The target is the bacterial glycine cleavage system H protein.

Target sequence: MDQSTLRYAKSHEWVALDGTTATIGITTFAAEQLGDITFLELPKVGKVLAAGDEIGIVESVKSTSPIYAPVSGTVTAVNDAAIKDTELIKNDSFGAGWFLKLTLAAGAGVDHLMTKAQYDEQLASEGH

Starting binder: SLSPEERRVLLEQIQGTVRRTQKYMSSEEDKERIAEMGREYVEQGRLREVLEILKERYYEAYNQ

Folding the sequences together gives this model.
């Protein structure tokens, strides 16, 4: 997956678009900040999400972090493999560690999200 | 043994997982049973053990 084509939320979710299908996960940076990830709560297939909604959580041995919907749409898949083996989230954050897929709502897009360059600049500005 | 910070995080995660599991339960008796189990294990110092049990209960309730 080419990370330079993805869009990024301030809360570290990434979005990969393929037509009207969006795939969503968290960046390797976010996964590394969490540490040993132990639990992943995701919305049910069929749930309608609005951009900015708190839709789930990622828990590690040291913290719990909300997952926010980066775009509006309807959930079409959740990654059962990542739920069963949370090491995938850190070890392959942009591949096998994806969280969910959704079909974009009509008129929804990613213009409100950061490019890779903007996301990297945010990380640098926070001392990373 | 658990550091004070590790204990605090585990307690928060136990409480949170109880609430999230209860959200998918229809029976008030089941909701009370899961909360009581959380409290009993915490009183016994079995925090990591109950968190693992609660995660399993969460996915069972979630997948109903």
């Amino acid at each position: 997956m080419d990370q330079s084509t993805l869009r990024y939320a301030k809360s570290h979710e990434w979005v990969a678009l393929d037509g009207t299908t969006a795939t969503i996960g968290i960046t390797t940076f976010a996964a590394e900040q969490l540490g040993d990830i132990t639990f992943l709560e995701l919305p049910k297939v069929g749930k309608v999400l609005a951009a900015g909604d708190e839709i789930g959580i990622v828990e590690s041995v040291k913290s719990t972090s909300p997952i926010y919907a980066p775009v509006s749409g309807t959930v079409t898949a959740v990654n059962d493999a990542a739920i069963k083996d949370t090491e995938l989230i850190k070890n392959d954050s942009f591949g096998a560690g994806w969280f969910l897929k959704l079909t974009l709502a009509a008129g929804a897009g990613v213009d409100h999200l950061m490019t890779k360059a903007q996301y990297d600049e945010q990380l640098a500005s926070e001392g990373h | 043994s658990l550091s004070p910070e590790e204990r605090r995080v585990l307690l928060e995660q136990i409480q949170g997982t109880v609430r999230r599991t209860q959200k998918y339960m229809s029976s008030e008796e089941d909701k009370e049973r899961i909360a009581e189990m959380g409290r009993e294990y915490v009183e016994q110092g079995r925090l990591r053990e109950v968190l693992e049990i609660l995660k399993e209960r969460y996915y069972e309730a979630y997948n109903q």

All structures here are computer models, and every effect on binding is predicted from them rather than measured.

What happens when the starting binder, our first reference, receives Arg20Val and Tyr58Asp? Arg20, in helix 1, lies against the target's Glu41 and Ile57 and forms salt bridges with Glu41 and Glu59. Tyr58, in helix 3, rests on the target's Phe39 and Glu41. Predicted affinity decreases sharply, and the mutant cannot be placed reliably on the target. Losing the salt bridges and putting an acid near Glu41 could both contribute.

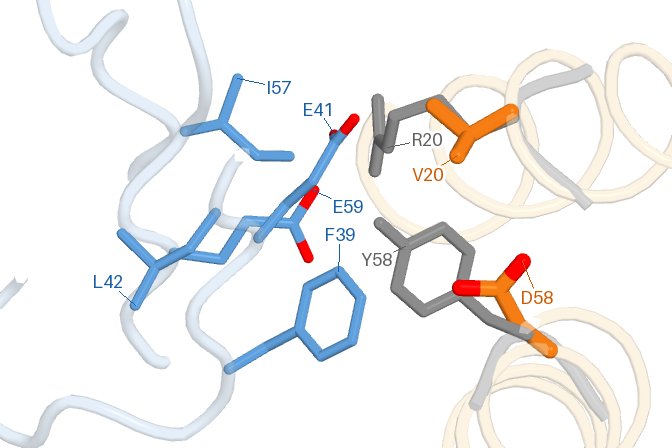
Arg20Val and Tyr58Asp overlaid on the reference pose, with old side chains gray, new ones orange, and target residues, including Phe39, Glu41 and Glu59, blue. Throughout, dashed lines are the polar contacts of just the one model drawn; the text follows the consensus of the predictions, so the two can differ.

How does Arg19Lys fare, at a helix 1 position with no lasting target contact? Predicted affinity stays about the same, and the substitution is not kept. Lysine preserves the charge and likewise finds no steady partner.

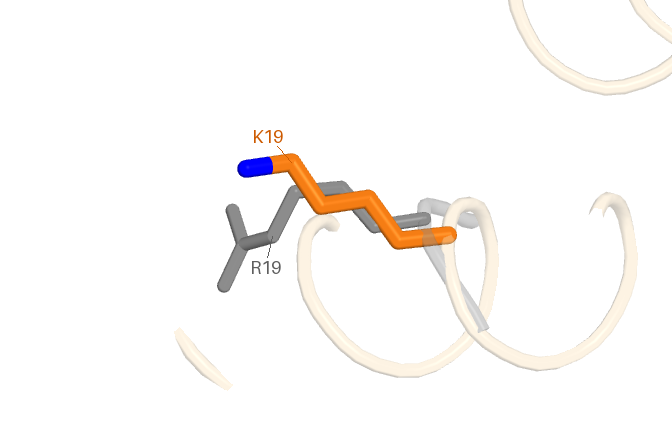
Arg19Lys, with no target residue near enough to draw.

What do Lys55Phe and Tyr62Phe do together in helix 3? Lys55 hydrogen-bonds to the target's Thr38 and lies against Phe39. Tyr62 hydrogen-bonds to the target backbone at Leu42 and Pro43, and rests against Lys44, bonding to it through its own backbone. The pair is strongly disfavored by the calculation, which yields no dependable complex. Phenylalanine cannot supply either residue's side-chain hydrogen bonds, a plausible cost, though the two effects cannot be separated.

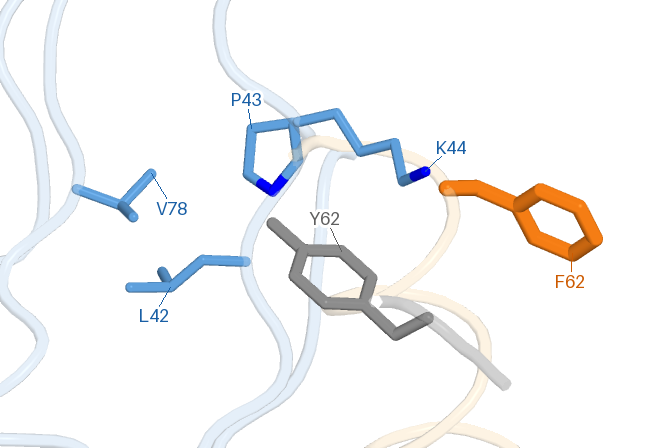
Tyr62Phe overlaid on the reference pose, beside target Leu42, Pro43 and Lys44.

And if Tyr62Pro alone replaces the tyrosine that meets the target's Leu42–Lys44 loop? There is a large decrease in predicted affinity, with no trustworthy binding arrangement. Proline probably cannot reach the loop as tyrosine does, and it may distort the end of helix 3.

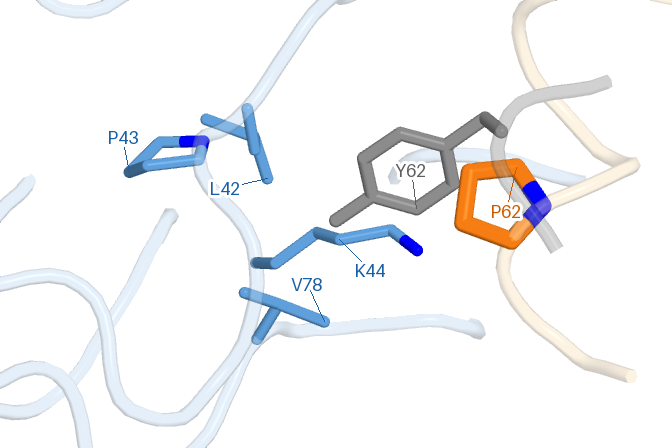
Tyr62Pro overlaid on the reference pose, near target Leu42, Pro43 and Lys44.

What follows from Arg39Glu, a charge reversal in binder helix 2 at a site without regular target contact? The calculation is essentially indifferent, so the reference stands. Glutamate also stays out of the interface, which probably explains the tolerance.

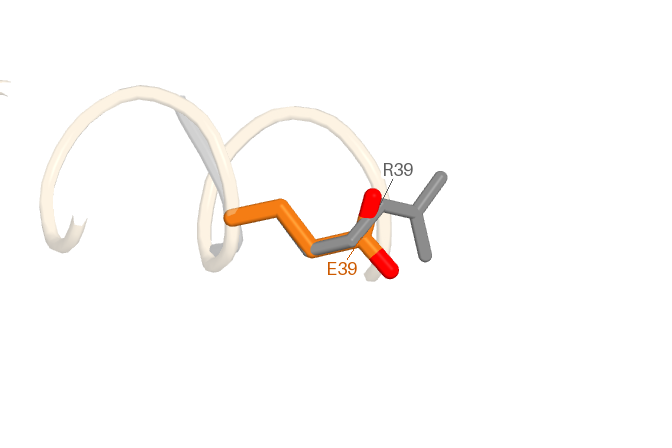
Arg39Glu, with no target residue within drawing range.

How does the binder respond to Lys23Tyr with Tyr58Asn? Lys23, in helix 1, only grazes the target's Glu41, while Tyr58 covers Phe39 and Glu41. This mutant is heavily disfavored, and its position on the target is uncertain. Asparagine may be too small to replace the ring's packing, although the added bulk at position 23 could also matter.

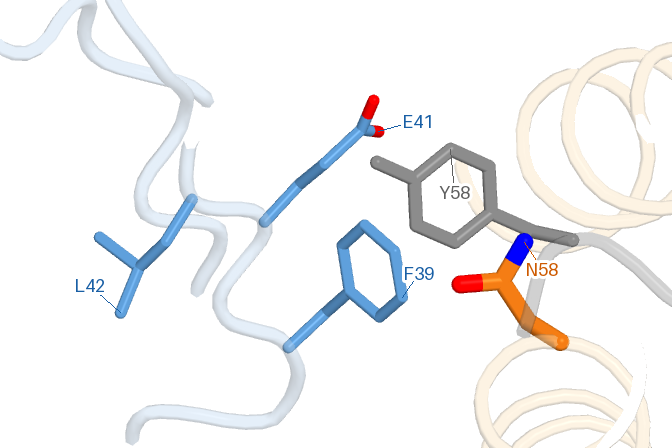
Tyr58Asn beside target Phe39, Glu41 and Leu42.

What is the effect of Tyr59Arg? This helix 3 tyrosine lies against the target's Phe39 and Ile83 and hydrogen-bonds to the backbone of Leu40. Predicted affinity hardly moves, and the reference is retained. Arginine merely brushes Phe39 and Ile83 and lacks the hydrogen bond, suggesting that the tyrosine's contacts bring little net benefit.

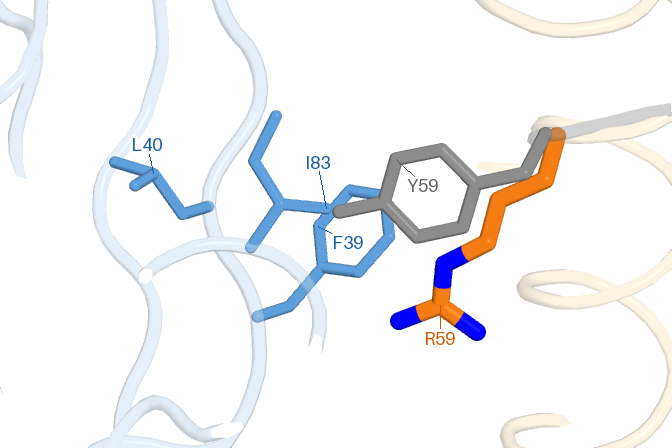
Tyr59Arg with target Phe39, Leu40 and Ile83.

What about Glu52Ala with Tyr62Arg? In helix 3, Glu52 has no steady target partner, whereas Tyr62 holds the target's Leu42–Lys44 loop. The pair is neither favored nor disfavored and is not carried forward. Ala52 stays free of lasting contacts, while Arg62 reproduces the tyrosine's hydrogen bonds and packing. A long hydrogen-bond donor apparently can stand in for the ring.

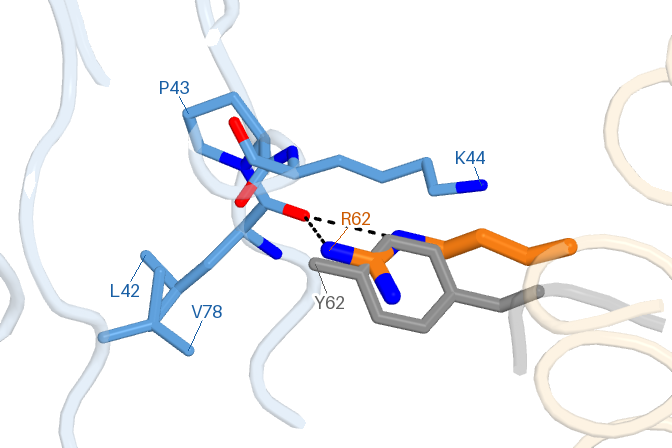
Tyr62Arg with target Leu42, Pro43, Lys44 and Val78.

How does Tyr62Ile compare at the same loop contact? Predicted affinity decreases, and the model settles on no reliable placement. Isoleucine is shorter and has no side-chain donor, so it probably cannot engage the target backbone as tyrosine and arginine do.

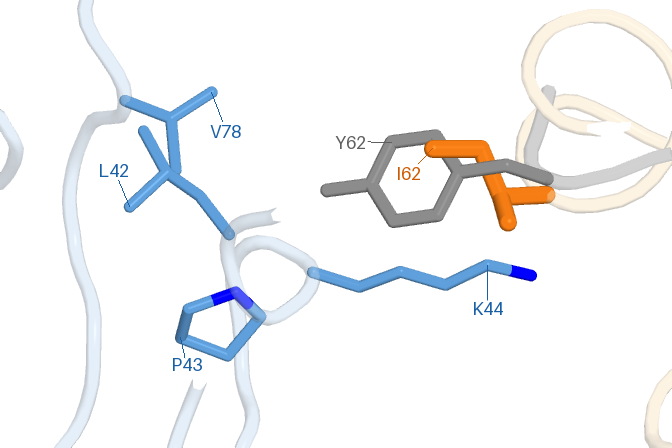
Tyr62Ile next to target Leu42, Pro43 and Lys44.

What comes of combining Arg20His and Tyr62Ala? The original residues pair with the target's Glu41 and Glu59 and hold its Leu42–Lys44 loop, respectively. The calculation disfavors this mutant and leaves its contacts unresolved. Histidine is shorter than arginine and mostly uncharged, and alanine offers the loop little, so either substitution could be responsible.

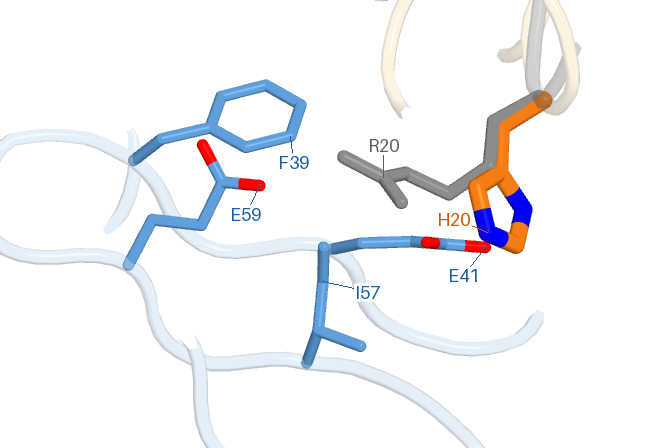
Arg20His overlaid on the reference pose, among target Phe39, Glu41, Ile57 and Glu59.

What does Lys55His do, replacing the lysine that touches the target's Thr38 and Phe39? Predicted affinity increases greatly, and this mutant becomes the reference. His55 still lies against Phe39 but hydrogen-bonds to Glu59 instead of Thr38. Elsewhere, binder Thr17 gains a hydrogen bond to target Glu59, and binder Tyr59 gains one to the backbone of target Leu42. A compact polar ring seems to suit this spot, where it can meet an aromatic neighbor and an acid at once.

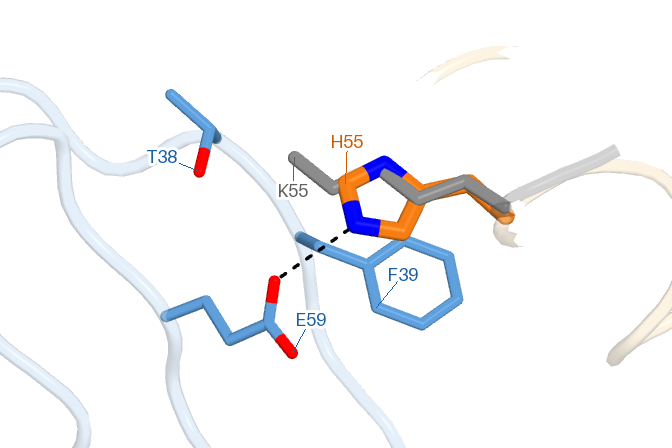
Lys55His with target Thr38, Phe39 and Glu59.

What happens when Thr17His and Leu51His are added to this reference? Thr17, in helix 1, hydrogen-bonds to the target's Glu59, which Leu51 of helix 3 only skims. The result is a steep decrease in predicted affinity. Both histidines hydrogen-bond to Glu59, His17 presses against Phe39 and Glu59, and binder Lys23 gains a salt bridge to target Glu41. However, binder Arg20 loses its bridge to Glu59, and Tyr59 its bond to target Leu42. Crowding around Glu59 may displace a more valuable partner, so new contacts need not add up to a gain.

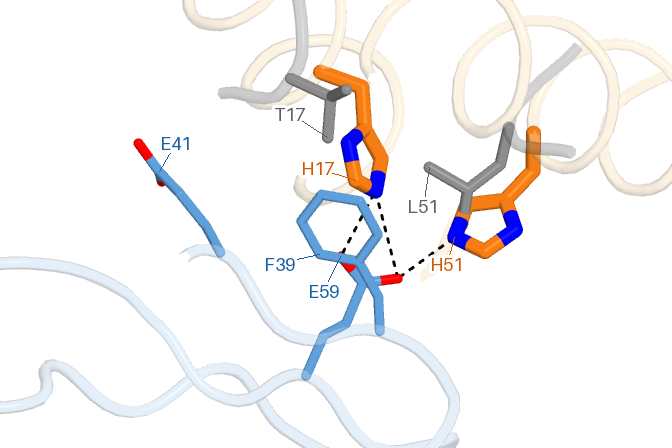
Thr17His and Leu51His near target Phe39, Glu41 and Glu59.

How does Tyr58Arg fare, exchanging the ring that rests on the target's Phe39 and Glu41 for a positive charge? It is strongly disfavored by the calculation, and no convincing complex emerges. Although arginine could in principle pair with Glu41, aromatic packing appears to matter more here, consistent with the mutants containing Asp58 and Asn58.

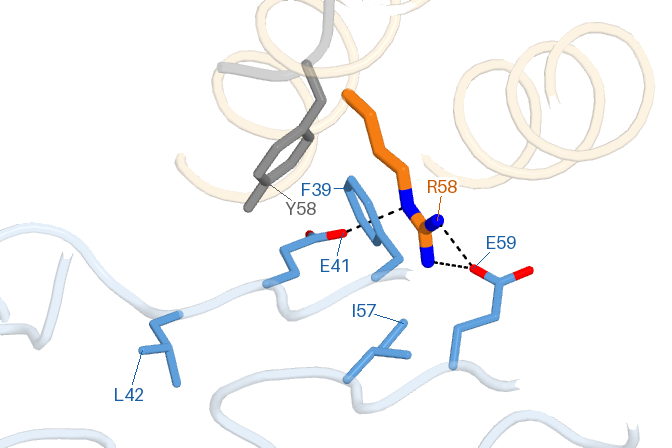
Tyr58Arg among target Phe39, Glu41, Leu42, Ile57 and Glu59.

What results from Arg19Lys together with Tyr59Asp? Arg19 has no regular partner, while Tyr59 now touches the target's Phe39 and Ile83 and bonds to the backbone of Leu40 and Leu42. Predicted affinity increases, and both substitutions enter the reference. Lys19 remains outside the interface, and Asp59 keeps only the packing against Phe39. Since Arg19Lys alone was neutral earlier, Tyr59Asp is the likelier cause, but the contacts do not explain the gain.

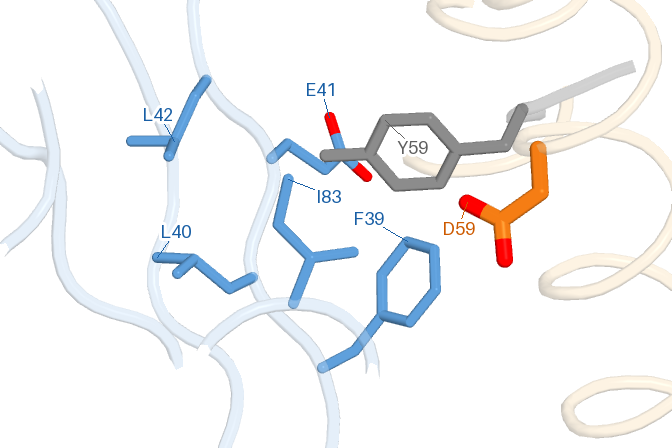
Tyr59Asp with target Phe39, Leu40, Leu42 and Ile83.

How do Glu6Gln in helix 1 and Glu56Lys in helix 3 affect the binder? Neither glutamate consistently touches the target. Predicted affinity is about level, and the pair is dropped. The replacements make no steady contact either, so the shift in charge is probably too remote to count.

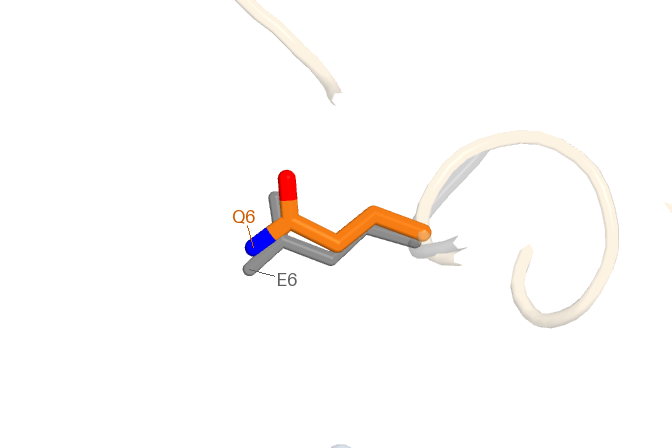
Glu6Gln, with no target residue close enough to show.

What about Glu43Ala in helix 2 with Glu52Pro in helix 3, both at sites lacking lasting target contact? The calculation shows no real preference, leaving the reference as it is. Neither new residue engages the target. Proline often disrupts helices, and the contacts do not reveal why it is tolerated here.

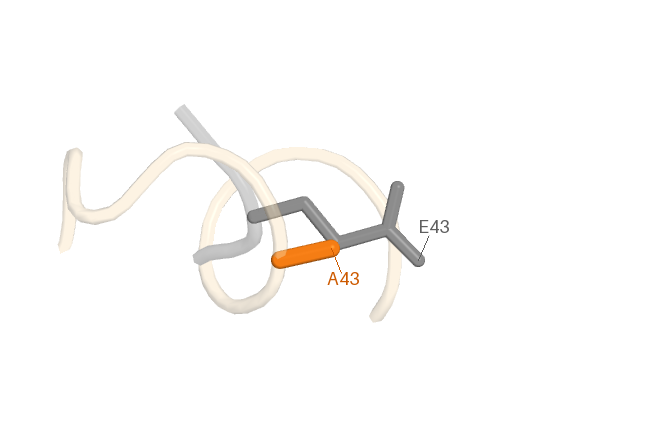
Glu43Ala, with no target residue nearby to draw.

What does Gln15Ala do, where the helix 1 glutamine has no consistent target partner? Predicted affinity is essentially unchanged, and the substitution is not adopted. Alanine also lacks steady contacts and presumably fits the helix comfortably.

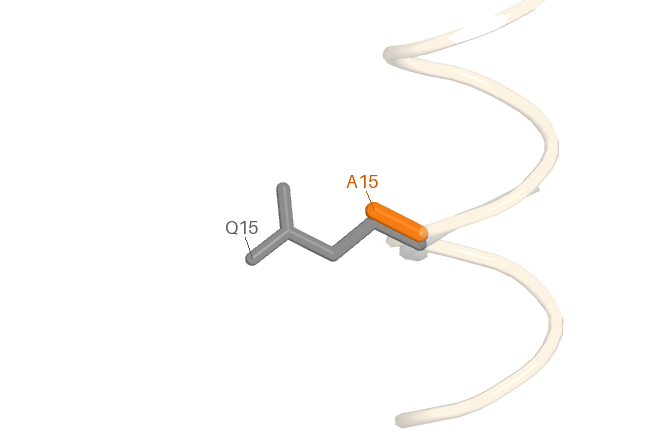
Gln15Ala, with the target too distant to be drawn.

The best design overall carries Arg19Lys, Lys55His and Tyr59Asp. Its interface is modelled with confidence, and it is strongly favored over the starting binder.

Final binder: SLSPEERRVLLEQIQGTVKRTQKYMSSEEDKERIAEMGREYVEQGRLREVLEILHERYDEAYNQ

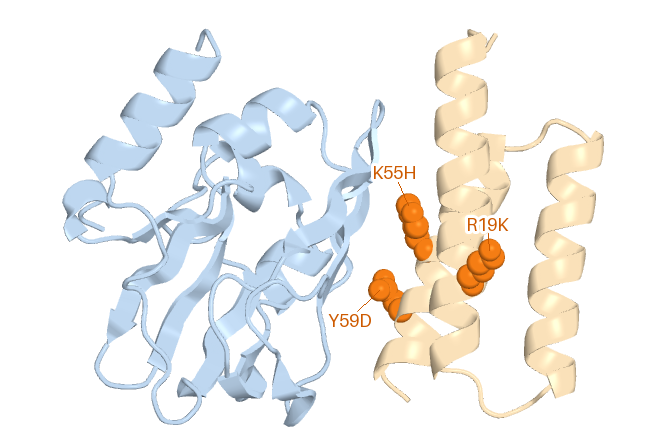
The final complex, with the target pale blue, the binder pale orange, and side chains that differ from the start as orange spheres.

The predictions favor a binder that lays helices 1 and 3 across the target's Phe39, Glu41 and Glu59. In helix 1, long, positive Arg20 bridges both glutamates, and small, polar Thr17 bonds to Glu59, although neither was changed alone. Gln13 hydrogen-bonds to the target's Ser60, Ser63 and Thr64, while Val9 and Tyr24 rest on its Lys62 and Lys44, respectively. These three binder positions were never varied.

In helix 3, the calculation prefers histidine at 55, the aromatic ring of tyrosine at 58, and a long hydrogen-bond donor, tyrosine or arginine, at 62. Position 59 needs no ring and does well with aspartate, and the tested sites away from the interface appear permissive. The predictions argue against crowding target Glu59 with histidines at both 17 and 51, giving up Tyr58, or placing proline or isoleucine at 62.